Tuning a nanobody against a CULT domain protein

The target is a CULT domain-containing protein from Pseudomonadota, possibly just one domain of it: MQFVLNHYWFKKNEFETDKRFREERKEDLAKERSKKILCKYCKNHITNMDDAILVEDKHTHTFSNPAGYIYTINCYQSAPGCLVAGESTDEFSWFKGYDWQLAFCNSCHEHLGWLFTNGQQFYALISDRLSQDV

The starting binder is a 121-residue nanobody: QVQLVESGGGLVQAGGSLRLSCTASGYIFSKLFMAWYRQAPGKERELVAAISSKGRTHYADSVKGRFTISRDNTKNTVSLQMDSLKPEDTAVYYCNAVRQDRARMGASMFWGQGTQVTVSS

The site combines target strands bearing Leu83, Ala85, Trp100, Leu102, Phe104 and Trp114 with loops bearing Asn65, Trp94, His109, His111 and the acidic Glu87 and Glu91. The binder meets it with all three variable loops, CDR1 to CDR3, and some framework. Numbering is sequential along each chain, without an antibody scheme.

Every structure and binding outcome here is a computed prediction, not a measurement. Each step mutates the baseline, the best design so far, and is judged against it. Mutated residues are always the binder's.

Step 1 is Phe33Gln/Met105Tyr. Phe33 in CDR1 rests on target Gly86 and Glu87, while Met105 in CDR3 nestles among target Trp94, Trp100 and Trp114. Are these mutations likely to reinforce the interaction?

Result: No, it is likely left about as is, and the baseline stays. Gln33 hydrogen-bonds to the target's Glu87 backbone, and Tyr105 trades the tryptophans for target Tyr69 and Tyr71. The new contacts may offset the lost ones.

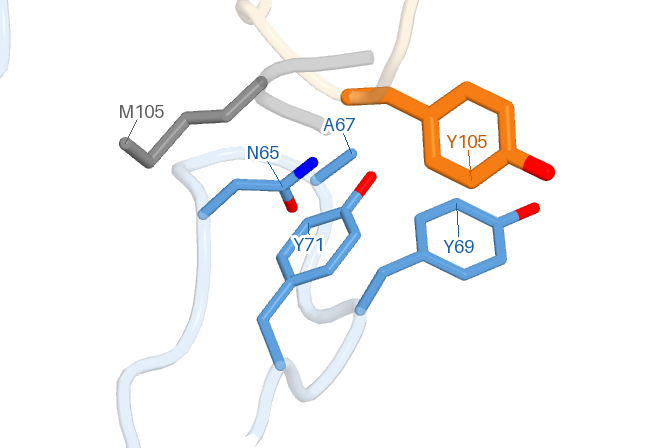
Met105Tyr near target Asn65, Ala67, Tyr69 and Tyr71, with the old binder laid onto the new pose, the old side chain gray, the new one orange and target residues blue. The close-ups each come from a single predicted structure, whose polar contacts are dashed; the text counts only contacts that most of the models share.

Step 2 is Phe33Ala/Arg104Ile. Phe33 covers target Gly86 and Glu87. Arg104 in CDR3 touches target Ala67 and makes backbone hydrogen bonds to Asn65 and Tyr71. Would this variant bind less well than the baseline?

Result: Yes, it is predicted to bind less well. No reliable pose emerges, so contacts cannot explain the loss.

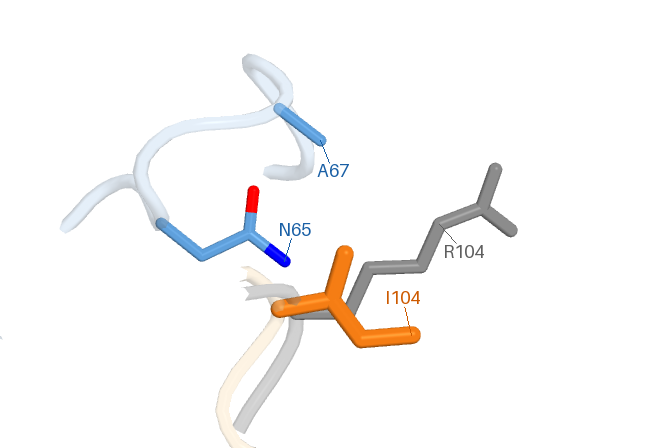
Arg104Ile with target Asn65 and Ala67.

Step 3 is Ser52His/Arg102Tyr. Ser52 in CDR2 touches target Glu87, and Arg102 in CDR3 forms salt bridges with Glu87 and Glu91. Does the variant bind more tightly?

Result: No, less tightly in the prediction. His52 still touches Glu87, while Tyr102 hydrogen-bonds to it and lies against target Thr89 and Trp100. A neutral ring probably cannot replace a positive charge between two acids.

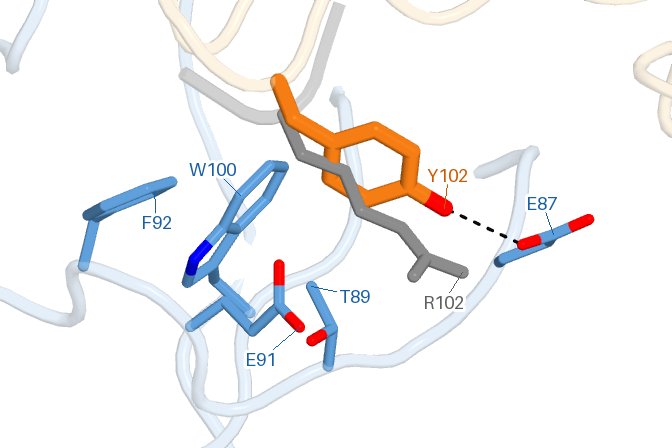
Arg102Tyr with target Glu87, Thr89, Glu91, Phe92 and Trp100.

Step 4 is Phe33Ser/Ser53Asp. Both old residues meet target Glu87, Phe33 by packing and Ser53 in CDR2 by hydrogen bonding. Is the pair deleterious to binding?

Result: Yes, it is predicted to be deleterious. Ser33 makes no lasting contact, and Asp53 puts a negative charge beside Glu87, so repulsion is a plausible cause.

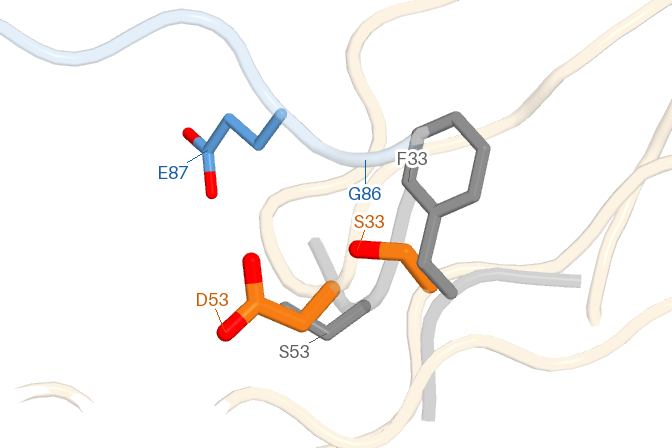
Phe33Ser/Ser53Asp with target Gly86 and Glu87.

Step 5 is His58Asn/Val98Ile. His58 in CDR2 has no stable contact, and Val98 in CDR3 only grazes target Ala85, Gly86, Leu102 and Phe104. Briefly, what happens to binding?

Result: Predicted binding improves, and this becomes the baseline. Ile98 packs against Ala85 and Phe104, Asn58 stays clear of the target, and binder Ala103 gains a backbone hydrogen bond to target Asn65. Isoleucine's extra carbon may fill a hydrophobic gap, though neither mutation is tested alone.

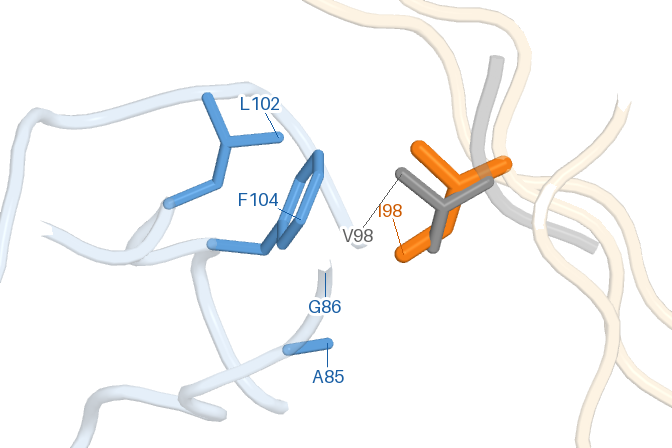
Val98Ile with target Ala85, Gly86, Leu102 and Phe104.

Step 6 is Phe33Ser/Arg104Ile. Phe33 still lies on target Gly86 and Glu87, and Arg104 holds target Asn65 and Tyr71 through backbone hydrogen bonds. Is the interaction likely to be reinforced?

Result: No, it is likely about unchanged, so the baseline stands. Ser33 loses its contacts, but Ile104 keeps both bonds and packs against target Asn65 and Tyr69. Those bonds evidently need no arginine side chain.

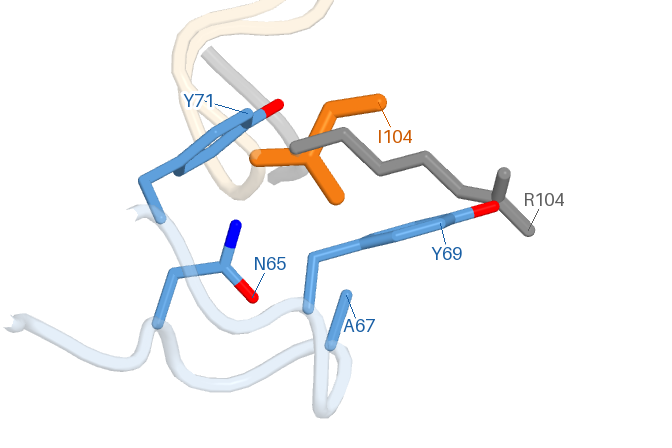
Arg104Ile with target Asn65, Ala67, Tyr69 and Tyr71.

Step 7 is Phe33Leu/Arg56Met. Alongside Phe33's packing, Arg56 in CDR2 forms a salt bridge with target Glu87 in this baseline. Would the variant bind less well?

Result: Yes, weaker binding is expected. Leu33 reaches only target Gly86, Met56 has no stable contact, and binder Trp111 comes off target Leu83. Losing both contacts with Glu87 may be the cost.

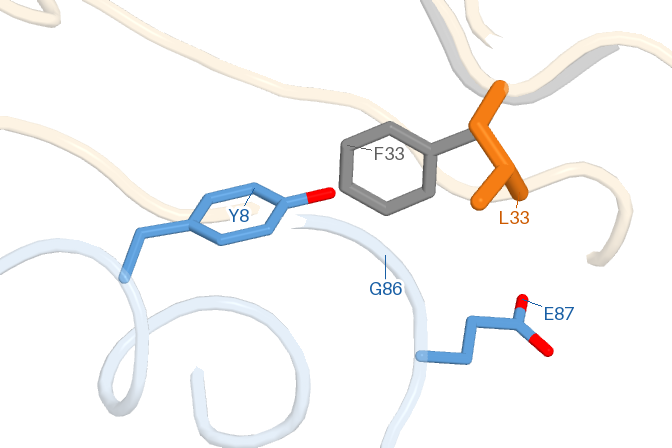
Phe33Leu near target Tyr8, Gly86 and Glu87, with the old binder laid onto the new pose.

Step 8 is Ser52Asp/Arg102Tyr. Ser52 now just brushes target Glu87, while Arg102 pairs with Glu87 and Glu91. Does this variant bind more tightly?

Result: No, it is modelled to bind less tightly. Tyr102 repeats its contacts from step 3, and Asp52 sits against Glu87. Removing a positive charge and adding a negative one probably both work against this acidic loop.

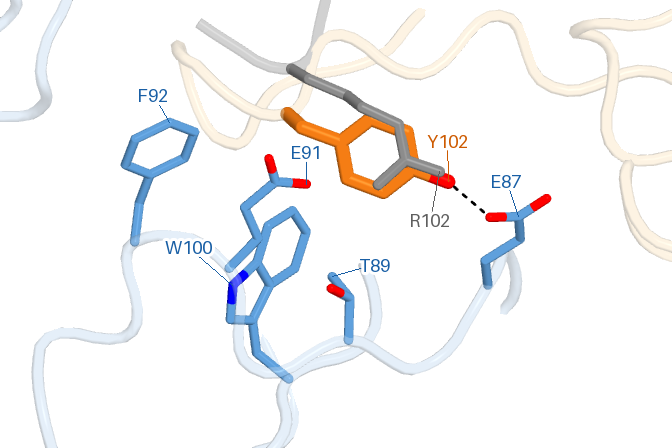
Arg102Tyr with target Glu87, Thr89, Glu91, Phe92 and Trp100.

Step 9 is Phe33Ile/Ile98Met/Arg102Leu. The old residues contact, respectively, target Gly86 and Glu87, Ala85 and Phe104, and the two glutamates. Is the trio deleterious?

Result: Yes, according to the prediction. Ile33 keeps its neighbors, Met98 adds target Gly86 and Leu102, and binder Leu102 lies against target Phe92 and Trp100. The added packing apparently fails to repay two lost salt bridges and two lost backbone hydrogen bonds.

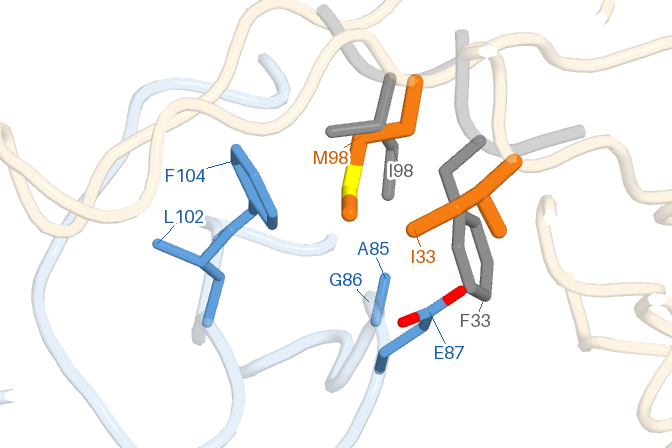
Ile98Met and Phe33Ile with target Ala85, Gly86, Glu87, Leu102 and Phe104.

Step 10 is Ser52Thr/Arg56Ser/Ala107Leu. Ser52 grazes target Glu87, Arg56 pairs with it, and Ala107 in CDR3 sits on target Leu102 and Phe104. In short, how does binding fare?

Result: Predicted binding is impaired. The pose shifts, with Thr52 meeting target Leu83 and Leu107 adding His111. Ser56 makes no lasting contact, and binder Lys31 takes over the bridge to Glu87. With gains and losses mixed, the cause is unclear.

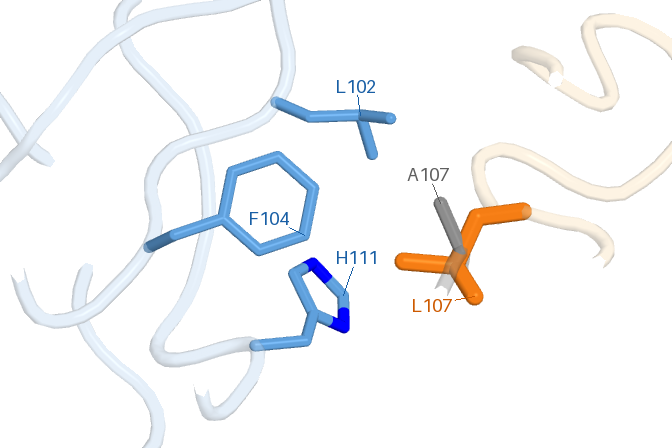
Ala107Leu with target Leu102, Phe104 and His111.

Step 11 is Ser52Gly/Ile98Ser. Ser52 hardly reaches target Glu87, while Ile98 packs against target Ala85 and Phe104. Is the interaction likely to be reinforced?

Result: No, it is likely undermined. Gly52 remains marginal, Ser98 has no stable contact, and the Arg56 salt bridge goes. A small polar residue probably leaves the hydrophobic patch unfilled.

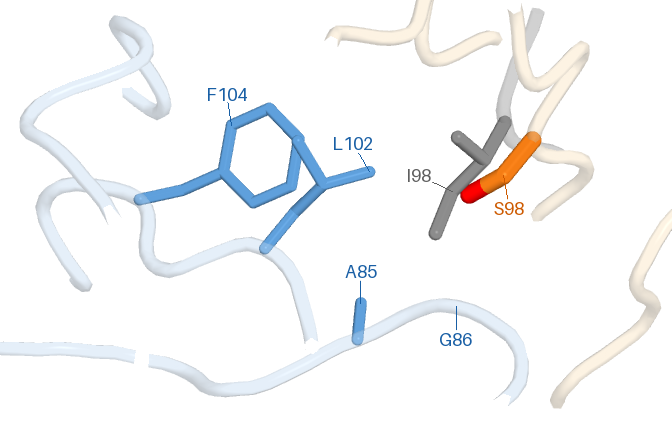
Ile98Ser with target Ala85, Gly86, Leu102 and Phe104.

Step 12 is Ser52Ile/Gly106Trp. Both old residues make only glancing contact, Ser52 with target Glu87 and Gly106 in CDR3 with target Leu102 and His111. Would this variant bind less well?

Result: Yes, far less well in the prediction. Ile52 packs against Glu87, but Trp106 merely skims the target, while the Arg56 and Ala103 bonds disappear. The loop may depend on glycine's small size or flexibility.

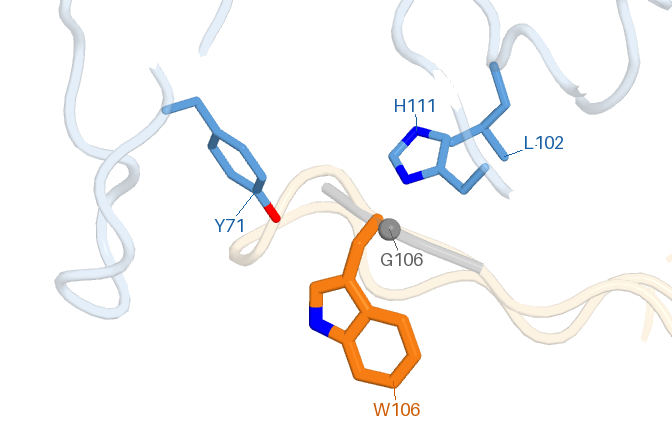
Gly106Trp with target Tyr71, Leu102 and His111.

Step 13 is Ile98Tyr/Arg102Tyr/Gly106His. Ile98 sits on target Ala85 and Phe104, Arg102 bridges the glutamates, and Gly106 skims target Leu102 and His111. Does the variant bind more tightly?

Result: No, it is predicted to bind far less tightly. There is no dependable pose to interpret, although replacing Arg102 or Gly106 has accompanied losses before.

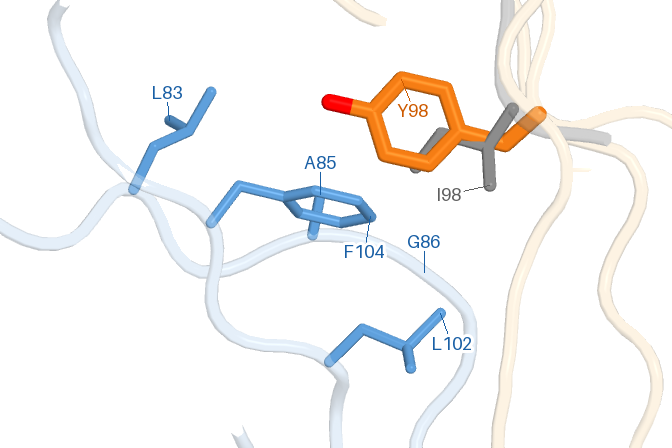
Ile98Tyr with target Leu83, Ala85, Gly86, Leu102 and Phe104.

Step 14 is Ser53Asn/Ala107Trp. Ser53 has no stable contact in this baseline, and Ala107 rests on target Leu102 and Phe104. Is this pair deleterious?

Result: Yes, the computed loss is large. Asn53 hydrogen-bonds to target Glu87 and Trp107 adds His111, but the pose shifts and both Phe33 and Arg56 let go of Glu87. Tryptophan may be too bulky here.

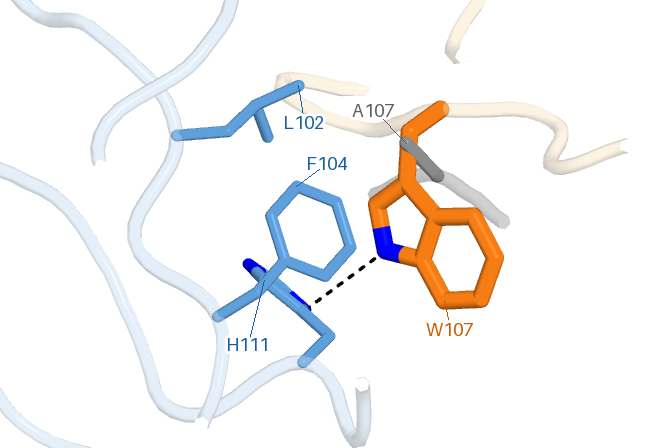
Ala107Trp with target Leu102, Phe104 and His111.

Step 15 is Phe33Ile/Ser52Thr/Ala107Phe. Phe33 covers target Gly86 and Glu87, Ser52 brushes Glu87, and Ala107 touches target Leu102 and Phe104. Briefly, what is the effect on binding?

Result: Predicted binding improves, giving a new baseline. The pose shifts, placing Ile33 on target Ala85, Thr52 on Leu83, and Phe107 on Leu102, Phe104 and His111. Binder Lys31 replaces Arg56 as a partner for Glu87. Phenylalanine may fit better than leucine or tryptophan, but all three reach the same residues and come with different companion mutations, so the credit remains shared.

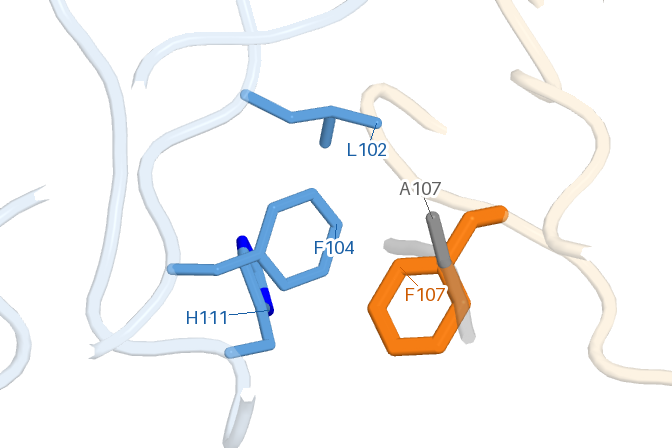
Ala107Phe with target Leu102, Phe104 and His111.

Step 16 is Arg102Lys/Arg104Ile. Arg102 bridges target Glu87 and Glu91 and touches Thr89 and Trp100. Arg104 touches target Ala67 and makes a backbone hydrogen bond to Asn65. Is the interaction likely to be reinforced?

Result: Yes, likely reinforced, and both mutations are kept. Lys102 retains the Glu87 bridge and packs against all four residues, while Ile104 preserves its predecessor's contacts. Keeping the charge at 102 may be what makes this replacement tolerable, but the contacts do not explain the gain.

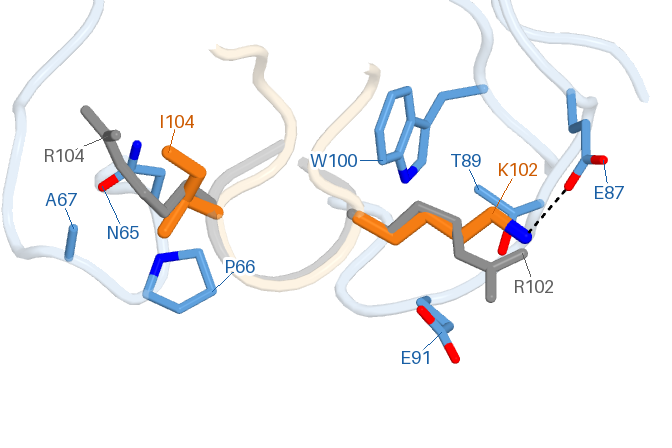
Arg102Lys/Arg104Ile with target Asn65, Pro66, Ala67, Glu87, Thr89, Glu91 and Trp100.

The best design carries Phe33Ile/Ser52Thr/His58Asn/Val98Ile/Arg102Lys/Arg104Ile/Ala107Phe. Its modelled interface is confident, and it is predicted to bind far better than the start: QVQLVESGGGLVQAGGSLRLSCTASGYIFSKLIMAWYRQAPGKERELVAAITSKGRTNYADSVKGRFTISRDNTKNTVSLQMDSLKPEDTAVYYCNAIRQDKAIMGFSMFWGQGTQVTVSS

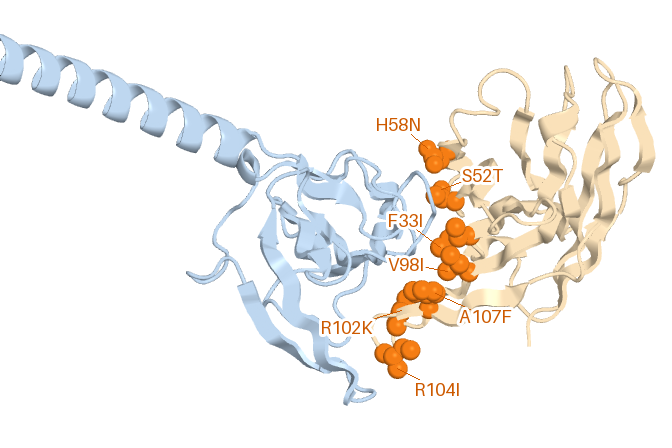
The whole final complex, with the target pale blue, the binder pale orange and side chains that differ from the start as orange spheres.

The predictions favor hydrophobic coverage of the target's strands, with binder Ile98 and Phe107 on target Phe104, Ile33 on Ala85 and Thr52 on Leu83. Binder Met105 sits among the target's tryptophans, though a tyrosine variant fares about as well. At the edge, binder Tyr37 and Leu47 meet target His109, and Asn58 now hydrogen-bonds to the Asn106 backbone.

They also favor positive charge facing target Glu87, supplied by binder Lys31 and Lys102, with Gln100 bonding to its backbone. Binder position 104 holds target Asn65 through a backbone bond and needs no charge. Judging from mutations made in combination, they disfavor aspartate at binder 52 or 53, an uncharged residue at 102, serine or tyrosine at 98, a bulky replacement for Gly106, and tryptophan at 107.